User: The target is a MarR family transcriptional regulator from Lachnospiraceae.

Target sequence: MKERSIRIKMEKDDSLHGKFVQLTHLYYRNTFKILSETGIHPKQIPLLILLDKRDGMSQKEISEELHISAPTVAVSMKRMEKAGIIERRNDEHDQRMVRIYLTAQGKEMIEKSRKCVEENEKMVFSGFSESEMCLMKRFFDQMIKNLGGDDKHHCCM

Starting minibinder: SFYSPIENVEAGATVAQLYLLLAPRRINVEGALRKFREMVEAIREGAKDNPEALKLFDDYFGD

Modelled complex:
Amino acid sequence: MKERSIRIKMEKDDSLHGKFVQLTHLYYRNTFKILSETGIHPKQIPLLILLDKRDGMSQKEISEELHISAPTVAVSMKRMEKAGIIERRNDEHDQRMVRIYLTAQGKEMIEKSRKCVEENEKMVFSGFSESEMCLMKRFFDQMIKNLGGDDKHHCCM
Amino acid sequence: SFYSPIENVEAGATVAQLYLLLAPRRINVEGALRKFREMVEAIREGAKDNPEALKLFDDYFGD
């Protein structure tokens, strides 16, 4: 008679809770990988989004709109300028005023990053019918509400 | 049981960045930036009592 020491392996939790934990870890890890490949530092994203909307802003206007300190903006601007993502120009009518512009490279970088994230979203939510997607949004909305979330966004049908 | 304080900062930062890349075109830039700031503040609040988590938060969002 040969009775082996049985090693109890921790199996994946097949409950709703276990699936939720696995899903969130995989989604976070996959998204983190995608963002790491964009070449955009996380601190730069708000500035790039703002400049993509409103080119030619002063450093003061950027600081005010983003609610971040002028020194923080200055450091970010210096890094982005060195990387060729932004450029500075003196204001046409006031040579003491410096205006910040996205370069063509900067515009392409944010748009490429947006597209990579969009493709990842399509992949993550692939394999569902339109009605299954709508039902899943309703389930997510209910769980968010149960946890005390105040989500005013509406389900798109 | 979902996340340690470090994992909360990493996951929160990832979600906030993902949001800010998508939301400006789905709603508008001003609303997206406002929500992004709310998300960042929530991450900071969750990290405030853990020095390692707060250091990681500063790597993402601070000086």
């Amino acid at each position: 008679m040969k009775e082996r020491s049985i090693r109890i392996k921790m199996e994946k939790d097949d409950s709703l809770h276990g699936k939720f934990v696995q899903l969130t870890h995989l989604y976070y890890r996959n998204t983190f990988k995608i963002l790491s490949e964009t070449g955009i530092h996380p601190k730069q994203i708000p500035l790039l989004i703002l400049l993509d909307k409103r080119d030619g802003m002063s450093q003061k206007e950027i600081s005010e709109e983003l609610h971040i300190s002028a020194p923080t903006v200055a450091v970010s601007m210096k890094r982005m300028e060195k990387a060729g993502i932004i450029e500075r120009r003196n204001d046409e009518h006031d040579q003491r005023m410096v205006r910040i512009y996205l370069t063509a490279q900067g515009k392409e970088m944010i748009e490429k990053s947006r597209k990579c994230v969009e493709e990842n979203e399509k992949m993550v939510f692939s394999g569902f019918s339109e009605s299954e997607m709508c039902l899943m949004k309703r389930f997510f909305d209910q769980m968010i509400k149960n946890l005390g979330g105040d989500d005013k966004h509406h389900c798109c049908m | 049981s979902f996340y340690s304080p470090i994992e909360n900062v990493e996951a929160g930062a990832t979600v906030a960045q993902l949001y800010l890349l998508l939301a400006p075109r789905r709603i508008n830039v001003e609303g997206a930036l406002r929500k992004f700031r709310e998300m960042v503040e929530a991450i900071r609040e969750g990290a405030k009592d853990n020095p390692e988590a707060l250091k990681l938060f500063d790597d993402y969002f601070g000086d």

Model: All structures and binding outcomes here are computed predictions, not experimental measurements.

User: Is the binder's Tyr60Leu mutant likely to gain or lose affinity?

Model: It is predicted to gain a great deal, and becomes the template. In helix 3, Tyr60 rests against target Pro42. Leucine keeps that contact, adds target Phe32, and forms backbone hydrogen bonds with target His41 and Lys43. The binder shifts, and its Tyr3 and Glu7 gain hydrogen bonds too. The smaller side chain may let it seat more closely.

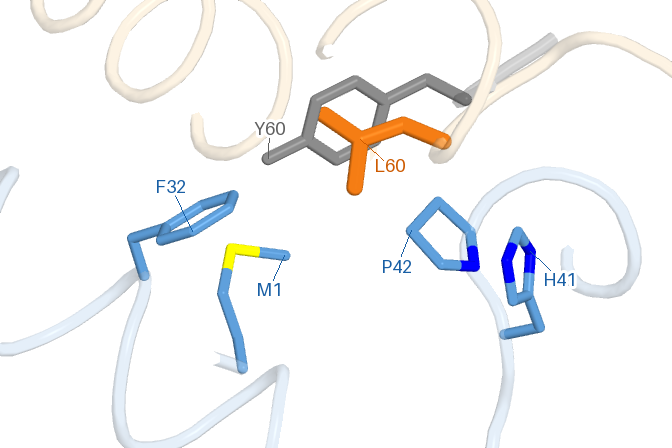
Tyr60Leu near target Phe32, His41 and Pro42, with the old side chain gray, the new one orange and target residues blue. In every panel, a dashed line is a polar contact in that particular model; some don't hold up in repeat predictions, and the text doesn't count them.

User: If you tried Leu20Tyr, Arg37Ile and Leu60Ile together, what would you anticipate?

Model: A steep decline in predicted binding. In the template, Leu20 meets target Ile45 and Pro46, Arg37 hydrogen-bonds to target His67, and Leu60 lies against target Phe32 and Pro42. The mutant cannot be placed reliably, so its contacts offer no explanation.

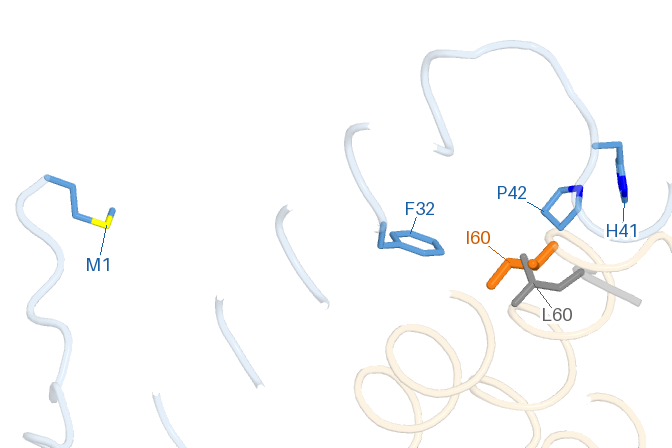
Leu60Ile near target Phe32, His41 and Pro42.

User: How would you describe the impact of Arg37Ala on binding?

Model: Negative, by prediction. Arg37, in helix 2, both leans on and hydrogen-bonds to target His67. Alanine, probably too short to reach, makes no lasting contact. Hydrogen bonds from binder Glu7 and Arg25 also disappear.

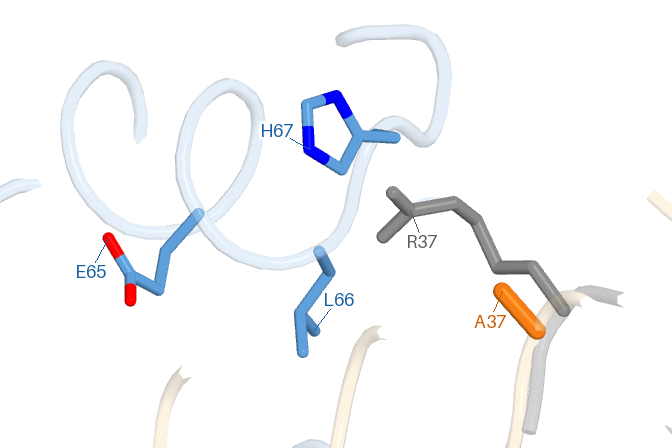
Arg37Ala near target Glu65, Leu66 and His67.

User: Would Arg37Gly with Gly62Ser gain or lose affinity?

Model: It is expected to lose affinity. Glycine gives up target His67, as alanine does. In the binder's tail, Ser62 only grazes target Lys43, where Gly62 makes a backbone hydrogen bond. Either loss could contribute.

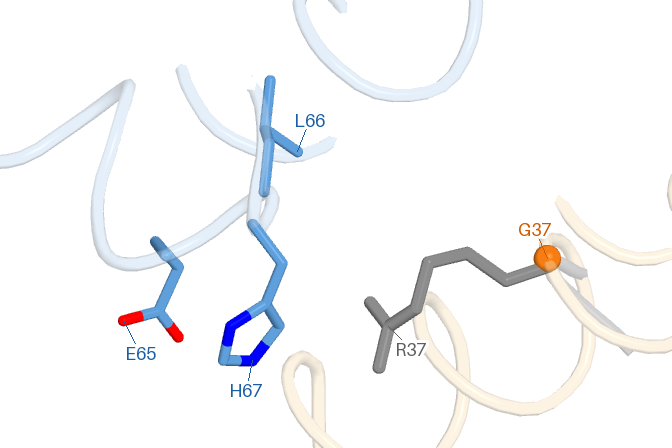
Arg37Gly near target Glu65, Leu66 and His67.

User: What would you anticipate from Phe2Tyr?

Model: Essentially no change in predicted binding, so the template stays. Both rings, in the binder's opening loop, lie against target Met10 and Val21. Tyrosine also reaches target His17, without evident benefit.

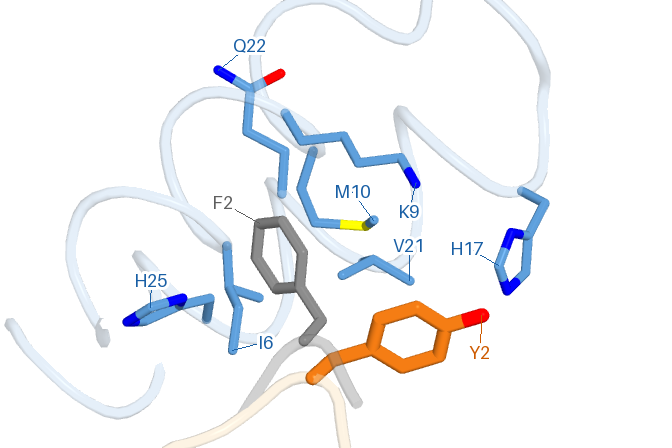
Phe2Tyr near target Met10, His17 and Val21.

User: What is the impact of combining Phe2Ile, Gln17Asn and Ile27Val?

Model: Strongly negative for modelled binding. Ile2 keeps target Val21 but trades Met10 for Ile8. In helix 1, Gln17 spans target Leu35, Pro42 and Ile45, while the shorter asparagine reaches only Ile45. Binder position 27 just brushes target Lys53 either way. The lost reach at 17 is a plausible cause, but no mutant isolates it.

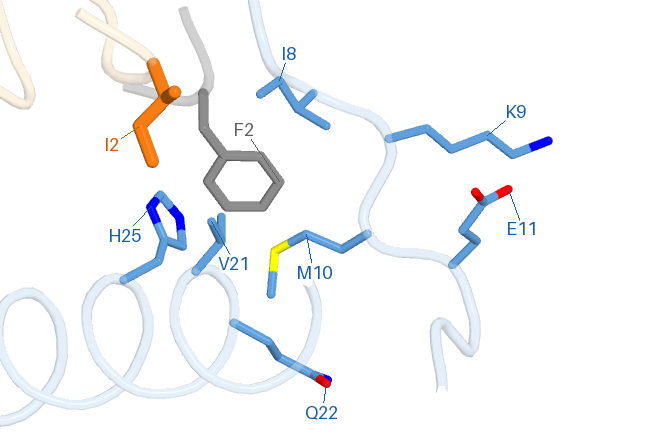
Phe2Ile near target Ile8, Met10 and Val21.

User: Assess whether Glu7Gln with Thr14Met is likely to gain or lose affinity.

Model: A large loss is predicted. In helix 1, Glu7 forms a salt bridge with target Arg7 and a hydrogen bond with target His25; neutral glutamine keeps neither. Met14 retains threonine's contacts with target Tyr28 and Thr31 and adds Phe32 and Leu35, but the binder shifts and its Tyr3 loses hydrogen bonds. Lost charge, added bulk or both may be responsible.

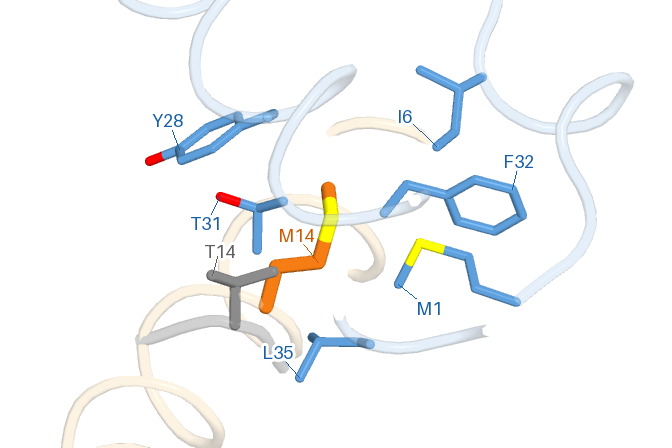
Thr14Met near target Tyr28, Thr31, Phe32 and Leu35.

User: If you paired Phe2Tyr with Leu22Gln, what would you expect?

Model: An improvement in predicted binding, making this the template. Tyr2 keeps target Met10 and Val21 and here hydrogen-bonds to target His17. In helix 1, Leu22 touches target Val117 and Met157; glutamine keeps Val117 and hydrogen-bonds to target Glu121. Since Phe2Tyr alone changes little, Gln22 appears to make the difference, at least alongside Tyr2, perhaps because an amide suits that acidic neighbor.

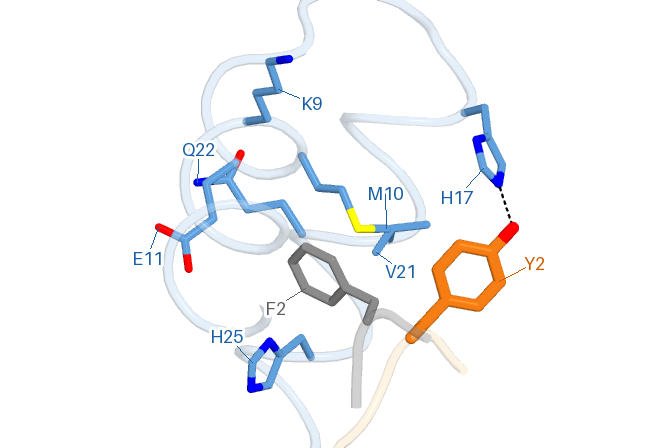
Phe2Tyr near target Met10, His17 and Val21.

User: How would Phe36Asn plus Arg37Met affect binding?

Model: Negatively, the prediction suggests. In helix 2, the Phe36 ring rests on target Pro46, which asparagine hardly reaches. Met37 touches target His67, as arginine does in this template. Aromatic rings pair well with proline, so losing this one may matter, though the two mutations are not separated.

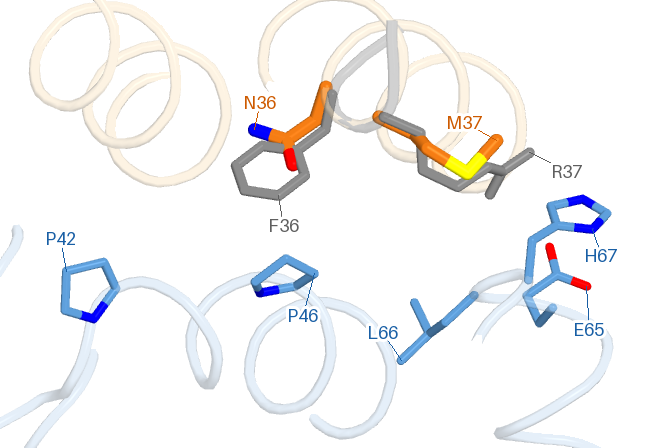
Arg37Met and Phe36Asn near target Pro46 and His67.

User: Is a mutant with Thr14Gly, Val15Ala and Gly31Asp likely to gain or lose affinity?

Model: A gain is predicted, and all three mutations enter the template. Gly14 only skims target Tyr28, Thr31 and Phe32, whereas threonine sits against the first two. Ala15 keeps valine's contact with Tyr28, and binder position 31, in helix 2, has no steady partner before or after. Binder Glu7 and Glu10 gain salt bridges to target Arg29, although binder Tyr3 loses hydrogen bonds. Smaller side chains may let helix 1 settle differently, but the credit belongs to the set.

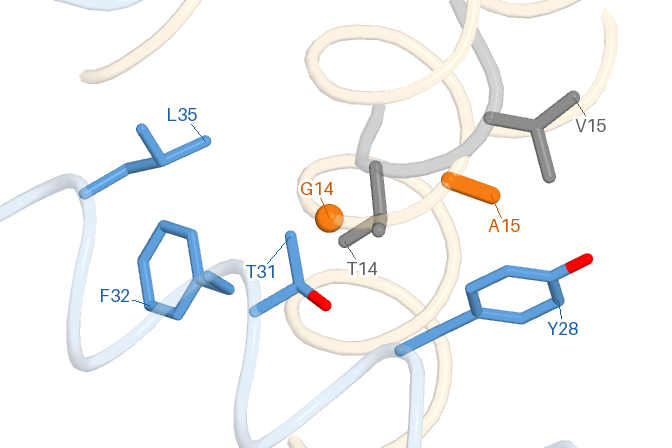
Thr14Gly and Val15Ala near target Tyr28, Thr31 and Phe32.

User: What outcome would you anticipate for Leu21Pro?

Model: A severe decline in computed binding. Leu21 nestles among target Leu35, Ser113 and Arg114, with a backbone hydrogen bond to Arg114. With proline, no dependable arrangement emerges. Proline lacks a backbone amide hydrogen, so it may distort helix 1 as well as remove leucine's packing.

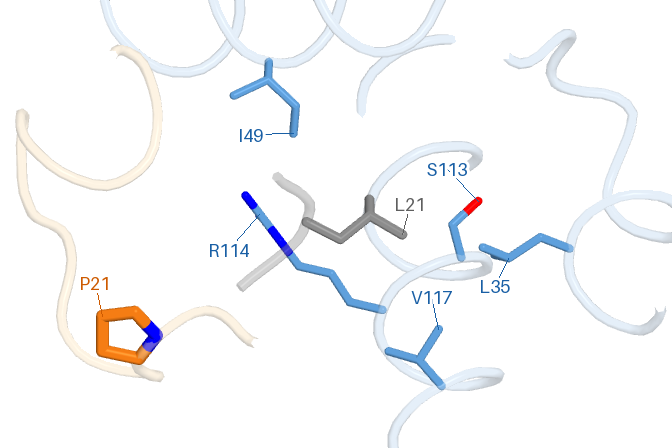
Leu21Pro laid onto the template's pose, near target Leu35, Ser113 and Arg114.

User: How would you describe the impact of Glu30Phe?

Model: Very negative for predicted binding. Glu30, in helix 2, forms a salt bridge with target Arg54, despite lying near the like-charged target Glu65. Phenylalanine instead touches target Leu50 and Glu65, while binder Val29 loses Leu50 and binder Pro24 loses its backbone hydrogen bond to target Lys53. The new packing apparently cannot repay those losses.

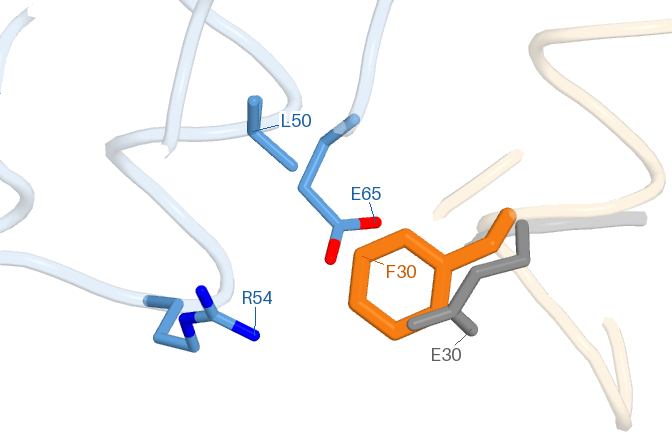
Glu30Phe near target Leu50, Arg54 and Glu65.

User: Would Pro24Ile gain or lose affinity?

Model: It is expected to lose heavily. Pro24, late in helix 1, touches target Ile49 and hydrogen-bonds through its backbone to target Lys53. Isoleucine drops that bond and adds target Ile45, Ser113, Arg114 and Val117. The binder shifts, and its Glu7 loses the salt bridge to target Arg29. Extra local contact seems to come at the expense of the overall fit.

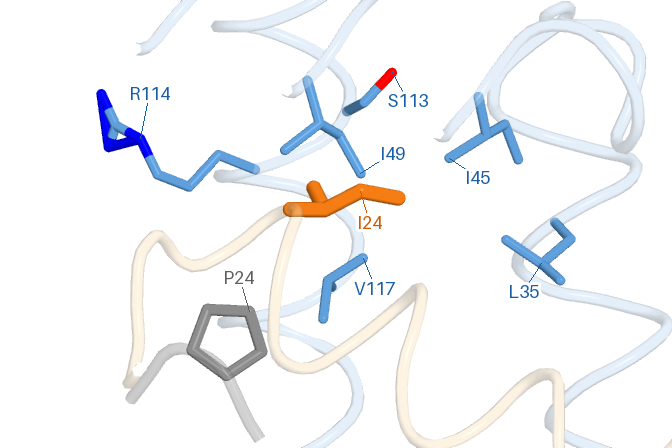
Pro24Ile, with the old binder laid onto the new pose, near target Ile45, Ile49, Arg114 and Val117.

User: If you tried Arg25Tyr with Gly62Trp, what would you anticipate?

Model: A decline in modelled binding. Arg25, in helix 1, forms a salt bridge with target Glu118, though it lies near the positive target Arg114; tyrosine finds no stable partner. Trp62 spreads over target Lys43, Pro46, Leu66, Ile68 and Thr72 but lacks glycine's backbone hydrogen bond to Lys43. The lost polar interactions may outweigh the added packing.

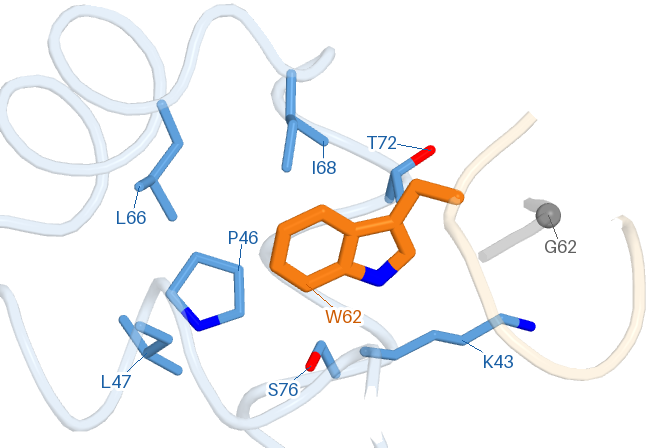
Gly62Trp near target Lys43, Pro46, Leu66, Ile68 and Thr72.

User: What impact would Phe61Leu have?

Model: A strongly negative one on predicted binding. Phe61, in helix 3, lies against target Pro42, while leucine merely brushes target Lys43. Binder Leu60 loses Pro42 too, and binder Leu33 loses target Leu50, suggesting that the ring also holds other residues in position.

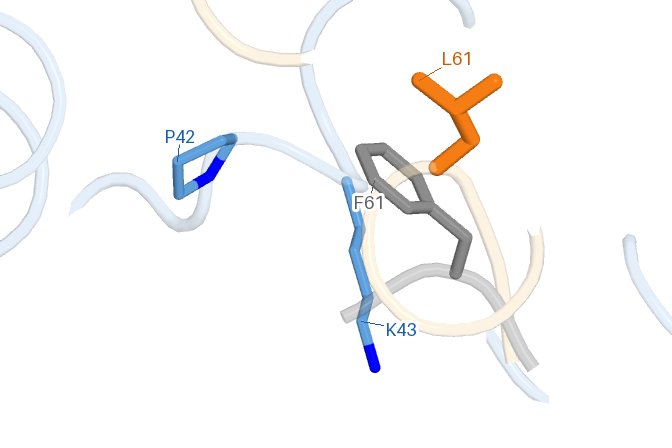
Phe61Leu near target Pro42 and Lys43.

User: Assess whether Tyr2Glu, Phe61Leu and Asp63Tyr together gain or lose affinity.

Model: A large loss is expected. In the template, Tyr2 contacts target Lys9, Met10 and Val21 and hydrogen-bonds to target Asp13, Phe61 meets target Pro42, and the terminal Asp63 grazes target Lys43 and Thr72. The mutant has no trustworthy placement to compare. Phe61Leu is damaging alone and could suffice, leaving the other mutations' effects unknown.

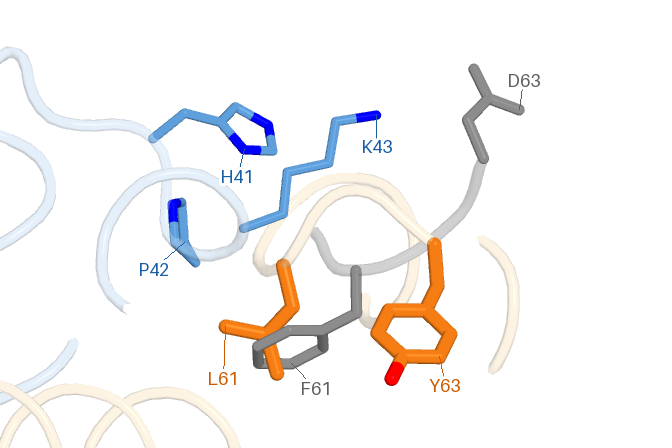
Asp63Tyr and Phe61Leu laid onto the template's pose, near target His41, Pro42 and Lys43.

User: Which design ranks best overall?

Model: The template carrying Phe2Tyr, Thr14Gly, Val15Ala, Leu22Gln, Gly31Asp and Tyr60Leu. Its predicted binding is far better than the starting design's, and its interface is modelled with confidence.

Its sequence: SYYSPIENVEAGAGAAQLYLLQAPRRINVEDALRKFREMVEAIREGAKDNPEALKLFDDLFGD

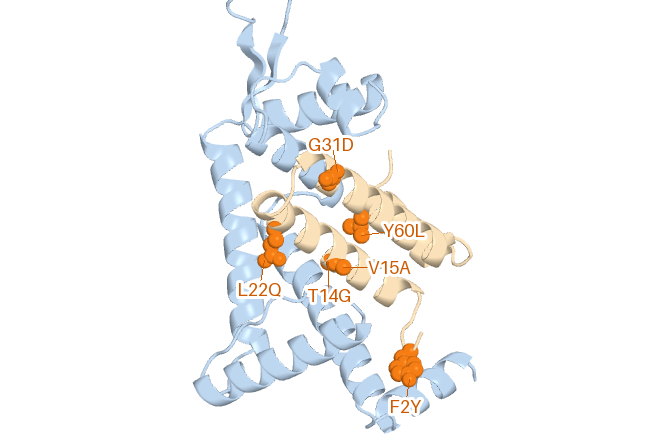
The whole final complex, with the target pale blue, the binder pale orange and side chains that differ from the start as orange spheres.

User: What does this target want from a binder?

Model: The predictions favor well-fitted nonpolar packing around target Phe32, Leu35, Pro42, Ile45, Pro46 and Ile49. The binder supplies it with leucine at 60, phenylalanine at 61, leucine at 21 and proline at 24. Its Gln17, Leu20 and Phe36 share that surface, though they are varied only alongside other mutations.

Around this core, the predictions favor polar partners: binder Glu30 for target Arg54, Arg37 for target His67 and, less certainly, Glu7 for target Arg29, Arg25 for target Glu118 and Gly62's backbone for target Lys43. Glutamine is favored at binder position 22, although its bond to target Glu121 does not persist in the final model. Small residues at 14 and 15 do well together with Asp31, and position 2 accepts phenylalanine or tyrosine.

They argue against proline at binder position 21, leucine at 61, trimming Arg37 to a tiny residue, and trading salt bridges for rings. Bulkier side chains at 14, 24 and 62 touch more of the target, yet the mutants carrying them are all predicted to bind less well.